A binder at this site has to satisfy several kinds of chemistry at once: nonpolar side chains that favor burial, arginines that need water or a polar partner, and a strand whose backbone offers hydrogen bonds only in particular directions. The target is a glyoxalase/fosfomycin resistance/dioxygenase domain-containing protein from Actinomycetes, and the binder is a nanobody of 124 residues. All structures and outcomes here are computed, not measured.

Target sequence: MTAPEIDLVVIYCADLAACRDFYQRLGLTFRQESHGNGPEHFSTTLAGGTVVELYPAAAARRTDHLRLGLTVRQDATRPRIPLGRHVIRDPEGRAVDVRVV

Starting nanobody: QVQLVESGGGMVQPGGSLRLSCAASGFTFSDYFMAWVRRAPGKGPEWVSTILSERGFIYYADSVKGRFTISRDNAKNTLYLQMNSLKPEDTALYYCARATGDVVDISDPSRWYWGQGTQVTVSS

Modelled complex:
């Protein structure tokens, strides 16, 4: 049997700009997107093909508890994060397990 | 040997300010995130603040946000805590800590190395 893959993860953010800035500081590169009169959101494709999207949401409807694992290159972090494994928090408190190589 | 030596504690009135320093030696300072942990009389350790790098990835306990500022100078192997608008509940022994792993979880002592602490007393 073929194991499933993650194609898309959507994170609903109360402060979209702060969340975009946080993940950009880890080396993720976002495209800004909008569809007609719909809300602005940001999208990125990870090395394995998984798409991650950041969507605006009211605080009560934001993505709550999430623990996301990322492997990132040290030279792509802003500012520089020490090598190794860390558990950090995004601006809205979601856990990010980051392995810095 | 790893050493963390805290200084800058003292007595201060409510609303006052203090700046704590921690001199680090015996390890590559820039390879570790650094933290302040405090222990109030009759209480267990309470995480205060963590800093991963000189200019980012900085975290504060809710009880100190907006009043305390953590910083580090990797060239001088020194960690700082600027404490403003001090309250009686900030009275505690303040420890400098070197850590790996979770930036806010102090429950695994094998990941944390602590100094001897410096006393901060806030009283009128």
């Amino acid at each position: 049997m073929t194991a499933p893959e993650i194609d898309l993860v959507v994170i609903y953010c109360a402060d979209l700009a702060a969340c975009r800035d946080f993940y950009q500081r880890l080396g993720l590169t976002f495209r800004q997107e909008s569809h007609g009169n719909g809300p602005e959101h940001f999208s990125t494709t990870l090395a394995g093909g998984t798409v991650v999207e950041l969507y605006p949401a009211a605080a009560a409807r934001r993505t709550d508890h999430l623990r996301l694992g990322l492997t990132v290159r040290q030279d792509a972090t802003r500012p520089r994060i020490p090598l190794g494994r860390h558990v950090i928090r995004d601006p809205e408190g979601r856990a990010v397990d980051v392995r810095v190589v | 040997q790893v050493q963390l030596v805290e200084s800058g504690g003292g007595m201060v009135q409510p609303g006052g300010s203090l700046r704590l320093s921690c001199a680090a030696s015996g390890f590559t300072f820039s390879d570790y995130f650094m933290a302040w942990v405090r222990r109030a009389p009759g209480k267990g350790p309470e995480w205060v603040s963590t800093i991963l790098s000189e200019r980012g990835f900085i975290y504060y306990a809710d009880s100190v946000k907006g009043r305390f500022t953590i910083s580090r100078d990797n060239a001088k192997n020194t960690l700082y805590l600027q404490m403003n608008s001090l309250k009686p509940e900030d009275t505690a022994l303040y420890y400098c800590a070197r850590a790996t792993g979770d930036v806010v979880d102090i429950s695994d002592p094998s990941r944390w190395y602590w100094g001897q602490g410096t006393q901060v007393t806030v009283s009128s």

Numbering runs sequentially along each chain, without an antibody scheme. At the start, the nanobody's CDR2 loop meets the target through Ser53, Phe57 and Tyr59, while Gly101, Asp102 and Val103 of CDR3 lie along the target strand from Val87 to Arg89. Each variant is made from, and compared with, the best design so far, called the parent sequence.

The first change is Y59L. Tyr59 lies against target Arg89 and hydrogen-bonds to its backbone. The prediction flags a possible affinity loss. The variant cannot be placed reliably on the target, so its contacts are unknown, but leucine is shorter and its side chain cannot hydrogen-bond.

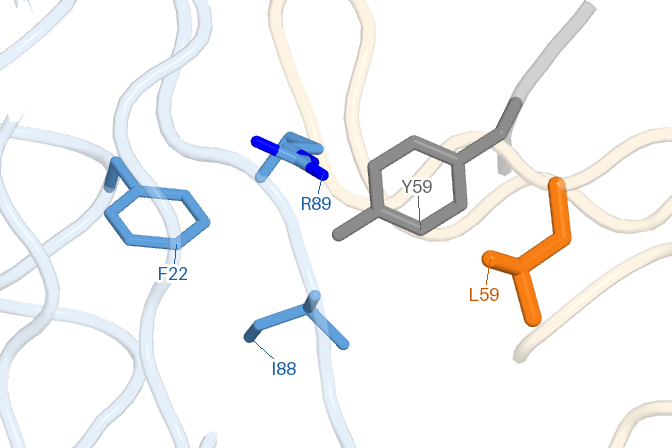
Y59L beside target Phe22, Ile88 and Arg89, with the old side chain gray, the new one orange and target residues blue. Dashes in these pictures mark polar contacts in a single prediction; only those that persist from model to model count as bonds in the text.

F57L and D102Y come together. Phe57 nestles among target Phe22, Arg25, Leu26, Pro79, Ile81 and Ile88, while Asp102 touches target Val87 and forms a salt bridge with Arg89. From what the model says, the pair likely diminishes binding. No dependable pose emerges. Less nonpolar bulk at 57 or the missing charge at 102 could be responsible.

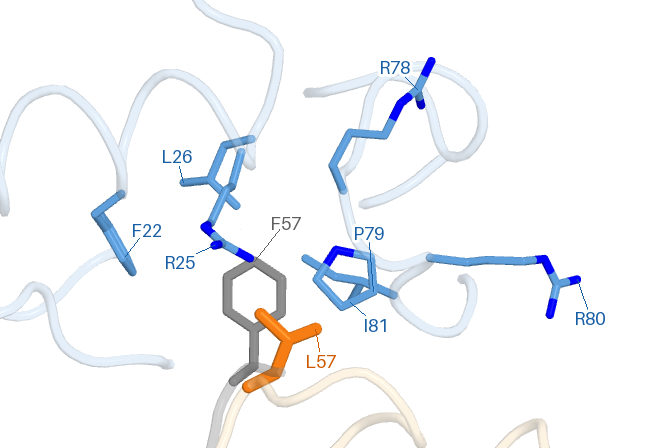
F57L, overlaid on the parent's pose, among target Phe22, Leu26, Pro79 and Ile81.

The next variant combines G56I and D102E. Gly56 in CDR2 only grazes target Pro79, and Asp102 pairs with target Arg89. The takeaway is that predicted binding deteriorates. The binding geometry is unresolved. Isoleucine may restrict a loop that relies on glycine's flexibility, or glutamate may carry the charge too far out.

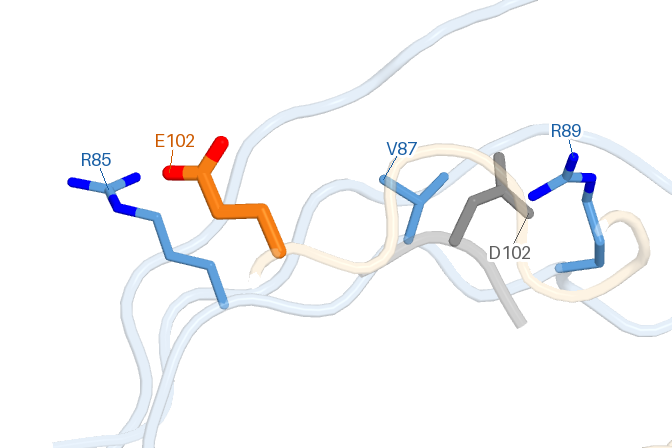
D102E, overlaid on the parent's pose, near target Arg85, Val87 and Arg89.

Y59F removes just the hydroxyl from the tyrosine that contacts target Arg89. The computed verdict is that this destabilizes binding. There is no trustworthy pose, but since the ring remains, the hydroxyl's bond to the target backbone probably matters.

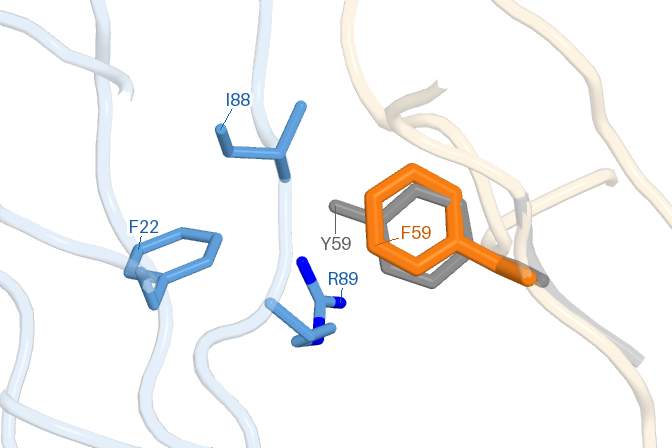
Y59F with target Phe22, Ile88 and Arg89.

G101S and D102L alter neighbors in CDR3. Gly101 shares a backbone hydrogen bond with target Val87, and Asp102 contacts both Val87 and Arg89. The model flags a possible drop in affinity. It settles on no clear complex. Leucine cannot form a salt bridge and serine narrows the backbone's options, but their effects cannot be separated here.

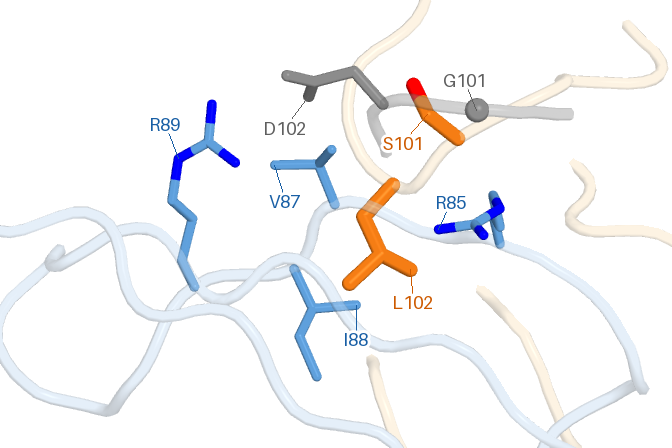
G101S and D102L, overlaid on the parent's pose, by target Val87, Ile88 and Arg89.

F33W enlarges a CDR1 ring that only brushes target His86. According to the model, it likely enhances binding. Trp33 hydrogen-bonds to His86 and rests against target Ile88, suggesting that the indole supplies both reach and a donor NH that phenylalanine lacks.

Other contacts rearrange too. Binder Val103 meets target Arg85, and binder Val104 makes backbone hydrogen bonds with target Arg85 and Val87. Meanwhile Gly101 and Asp102 let go of target Val87, and Phe57 leaves target Ile88. F33W joins the parent sequence.

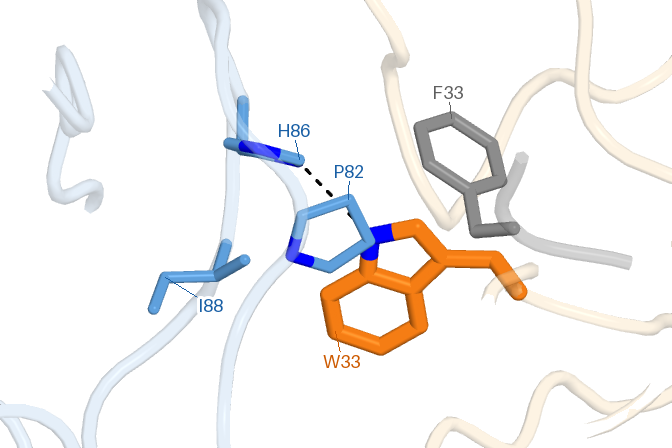
F33W with target Pro82, His86 and Ile88.

F57L now appears alone, replacing a ring that touches target Phe22, Leu26, Pro79 and Ile81. Here the takeaway is that modelled binding deteriorates sharply. No reliable placement is found. Leucine is nonpolar too, so the patch seems to need the size or flat shape of the ring as well.

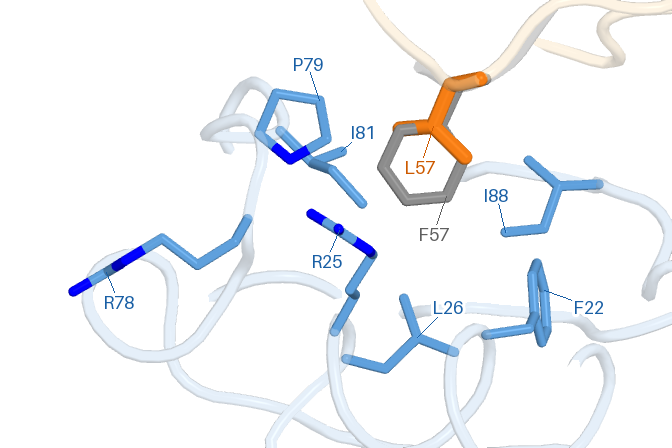
F57L amid target Phe22, Leu26, Pro79 and Ile81.

Y59E puts an acid where tyrosine meets the backbone and side of target Arg89. The predicted verdict is strongly destabilizing for binding. The new contacts are uncertain. Although glutamate could in principle pair with arginine, it gives up both the ring and the hydroxyl donor, and charge apparently does not compensate.

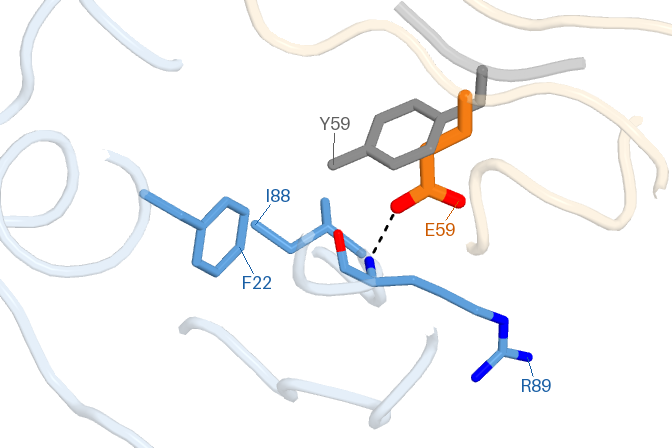
Y59E near target Phe22, Ile88 and Arg89.

F57I sets a branched aliphatic side chain in place of the ring against target Phe22, Leu26, Pro79 and Ile81. The calculation flags a possible large affinity loss. The complex is poorly defined, as with leucine, which supports the idea that hydrophobicity alone is insufficient here.

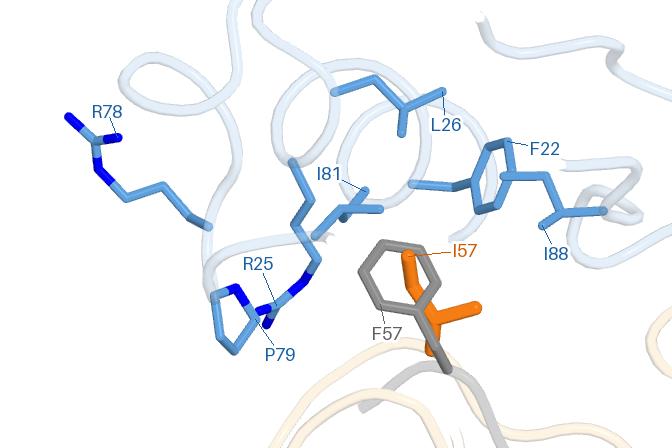
F57I with target Phe22, Leu26, Pro79 and Ile81.

F57E swaps the same ring, in the same nonpolar patch, for a carboxylate. From what the model says, it likely diminishes binding greatly. No credible pose results. Besides losing the ring's surface, the binder would presumably have to strip water from a charge to fill this spot.

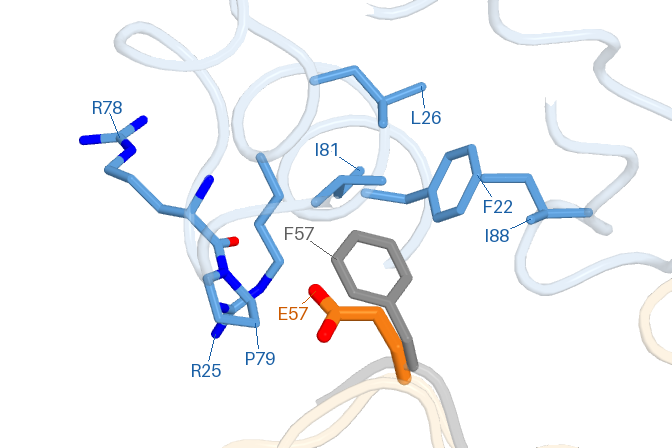
F57E, overlaid on the parent's pose, near target Phe22, Arg25, Leu26 and Pro79.

S53D adds a negative charge in CDR2, where serine leans on target Pro79. The takeaway is that predicted binding improves greatly. Asp53 keeps that contact, and binder Phe57 regains target Ile88. These contacts hardly explain so large an effect. Longer-range attraction to target Arg78 and Arg80, which flank the proline, is plausible, though no new salt bridge appears. S53D is carried forward with F33W.

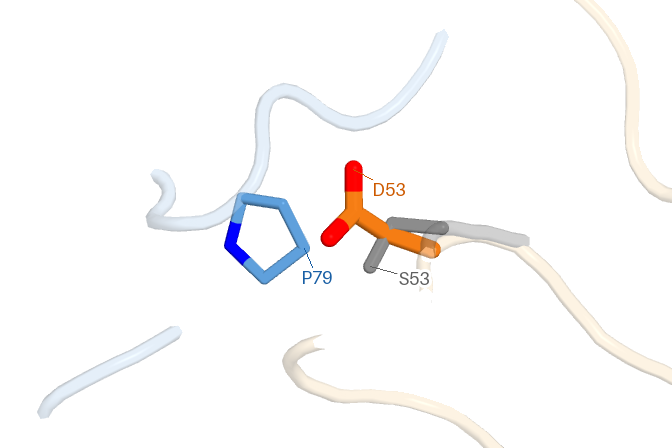
S53D beside target Pro79.

R55D and T100G arrive as a pair. Arg55 in CDR2 hydrogen-bonds through its backbone to target Arg25, while Thr100 in CDR3 has no consistent target contact. The computed verdict is stabilizing for binding. Asp55 retains the backbone bond, and Gly100 still has no steady partner. Elsewhere in CDR3, Gly101 again bonds to the backbone of target Val87, and Asp102 touches Val87 and forms a salt bridge with Arg89. Binder Val103 releases target Arg85, and Val104 loses its backbone bonds to the target.

Reversing the charge at 55 may ease repulsion from the target's arginines, and glycine may let CDR3 settle differently along the strand. Neither change can be credited alone, and both enter the parent sequence.

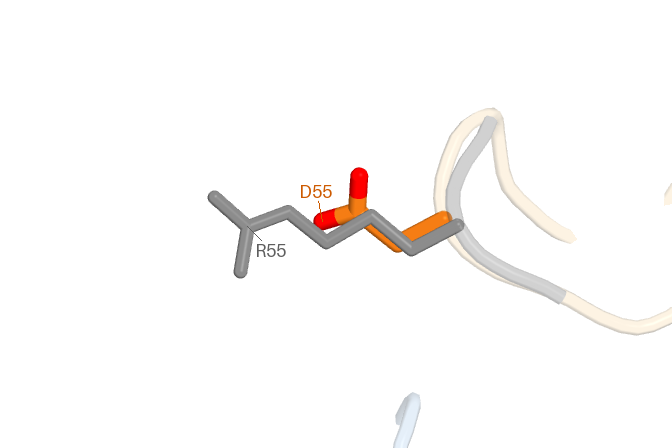
R55D, with no target residue near enough to be drawn.

Y59Q and V103T both face the target strand. Tyr59 holds target Arg89, while Val103 makes a backbone hydrogen bond with target Val87 and presses on Ile88. The prediction flags a possible steep fall in affinity. The variant has no dependable pose. Glutamine lacks the ring, and threonine brings a hydroxyl to a nonpolar contact, so either could be costly.

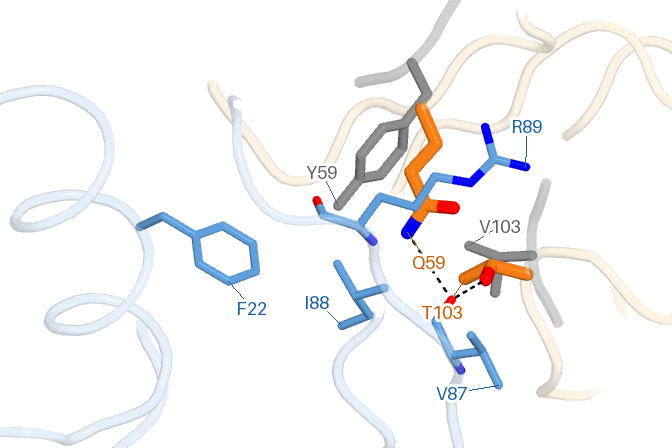
Y59Q and V103T with target Phe22, Val87, Ile88 and Arg89.

D102E, by itself, adds a methylene to the acid that touches target Val87 and pairs with Arg89. The model indicates that it likely weakens binding substantially. Glu102 still touches Val87, but the salt bridge is gone. The charge is unchanged, so the likely issue is where the longer side chain puts it.

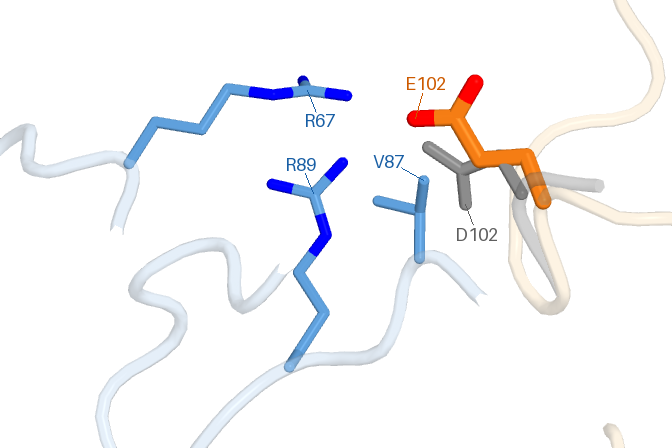
D102E near target Arg67, Val87 and Arg89.

L52Y and G101V add bulk to CDR2 and CDR3. Leu52 sits against target Ile81 and Pro82, and Gly101 bonds to the backbone of target Val87. The upshot is that predicted binding deteriorates markedly. Tyr52 keeps Pro82, trades Ile81 for Pro79 and hydrogen-bonds to the backbone of target Arg80. Val101 keeps its backbone bond and reaches target Arg85. However, binder Asp31 loses a salt bridge with target Arg80, and Phe57 loses target Leu26. The added contacts may come at the expense of more valuable ones.

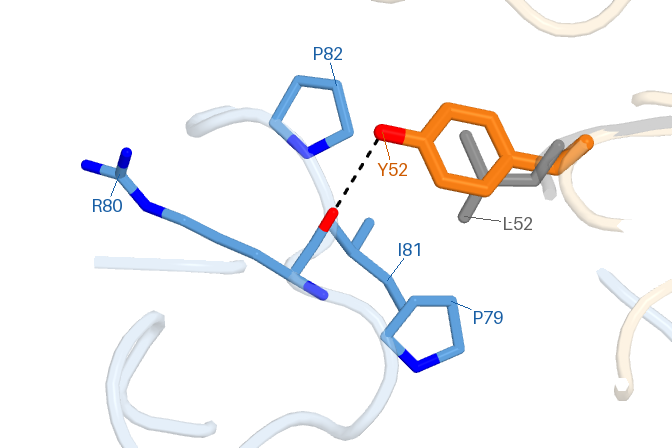
L52Y with target Pro79, Arg80, Ile81 and Pro82.

V103F enlarges the residue that bonds to the backbone of target Val87 and touches Ile88. The modelled verdict is severely destabilizing for binding. No clear pose shows why, but a phenyl ring may not fit where the backbones approach so closely.

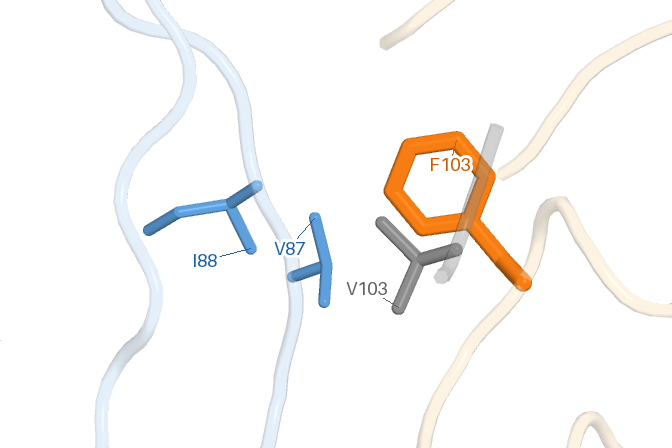
V103F beside target Val87 and Ile88.

Y59Q and D102Q put amides in place of the tyrosine that bonds to the backbone of target Arg89 and the aspartate that pairs with its charge. The model flags a possible major affinity loss. The arrangement on the target is uncertain, though the pair plausibly loosens both holds on that arginine.

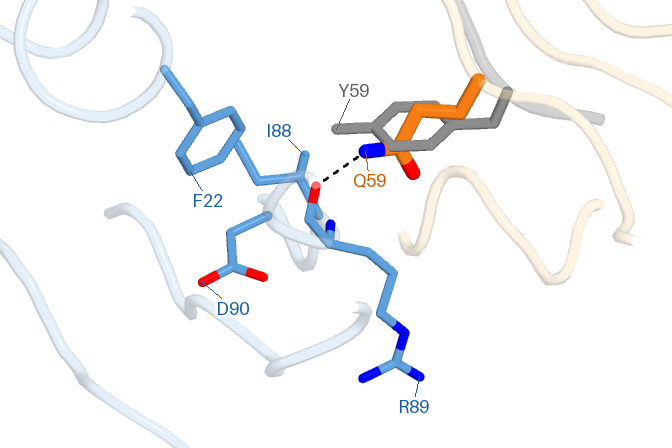
Y59Q near target Phe22, Ile88, Arg89 and Asp90.

W33N comes with D102M. Trp33 engages target His86 and Ile88, and Asp102 engages target Val87 and Arg89. From what the model says, the pair likely reduces binding by a wide margin. No reliable complex emerges. Asparagine can hydrogen-bond but lacks the indole's reach and surface, and methionine has no charge; either or both may matter.

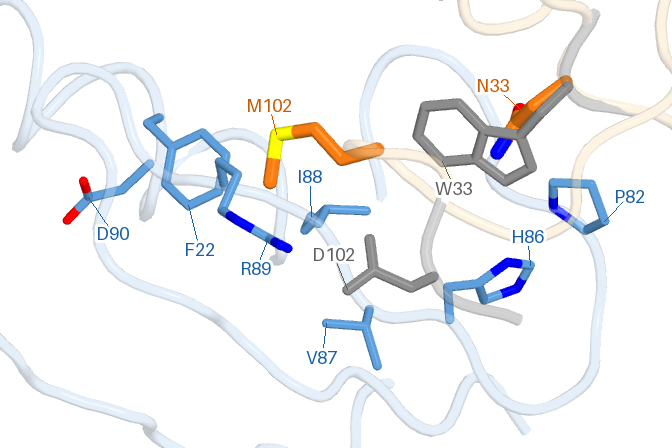
W33N and D102M, overlaid on the parent's pose, by target His86, Val87, Ile88 and Arg89.

Y59R places a long, positive side chain where tyrosine lies against target Arg89 and bonds to its backbone. The takeaway is that expected binding deteriorates greatly. The nanobody shifts, and Arg59 only skims target Arg89, Asp90 and Pro91. Binder Leu52 loses target Pro82, while Gly101 and Asp102 lose target Val87. Removing the tyrosine anchor, perhaps with added repulsion from Arg89, seems to unsettle the wider interface.

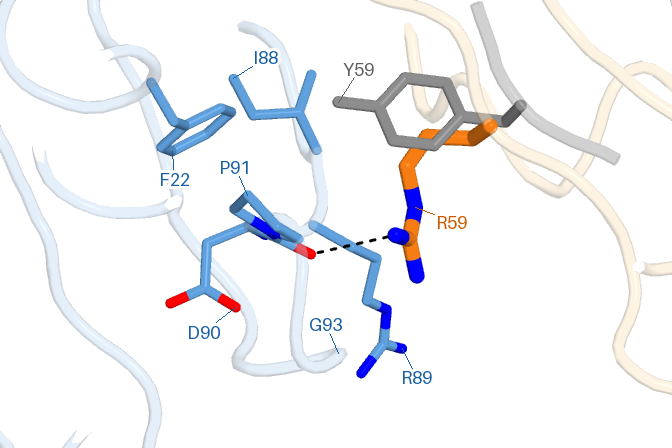
Y59R with target Arg89, Asp90 and Pro91.

The best design overall carries F33W, S53D, R55D and T100G. It is predicted to bind far better than the start, and its interface is modelled with confidence.

Final nanobody: QVQLVESGGGMVQPGGSLRLSCAASGFTFSDYWMAWVRRAPGKGPEWVSTILDEDGFIYYADSVKGRFTISRDNAKNTLYLQMNSLKPEDTALYYCARAGGDVVDISDPSRWYWGQGTQVTVSS

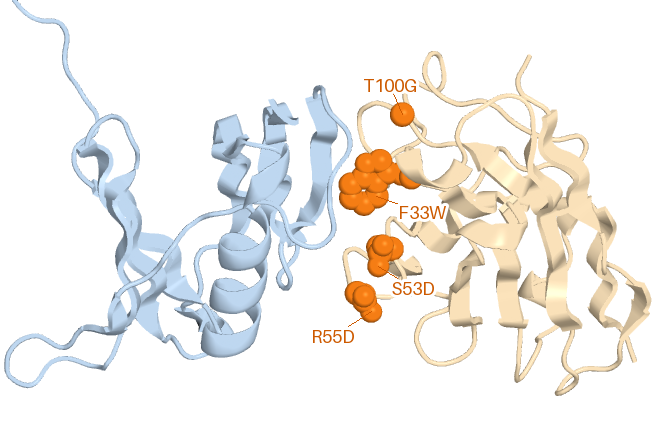
The whole final complex, with the target pale blue, the binder pale orange and side chains that differ from the start as orange spheres.

For this target, the predictions favor aromatic anchors with distinct jobs. Binder Phe57 covers the nonpolar patch of target Phe22, Leu26, Pro79 and Ile81. Tyr59 offers a ring and a hydroxyl to target Arg89, and Trp33 spans target His86 and Ile88. Along the target strand they favor compact residues: Gly101 and Val103 for backbone pairing with target Val87, and the short acid Asp102 for target Arg89.

Around the target's arginine-bearing loop and helix, the favored binder is acidic, with Asp53 by target Pro79, Asp31 paired with target Arg80, and Asp55 by target Arg25, although Asp55 is supported only together with Gly100. Leu52 adds a nonpolar contact with target Ile81 and Pro82. The predictions argue against aliphatic or charged replacements at 57 and 59, removing the hydroxyl at 59, lengthening the acid at 102, and adding bulk at 103 or at 52 and 101 together.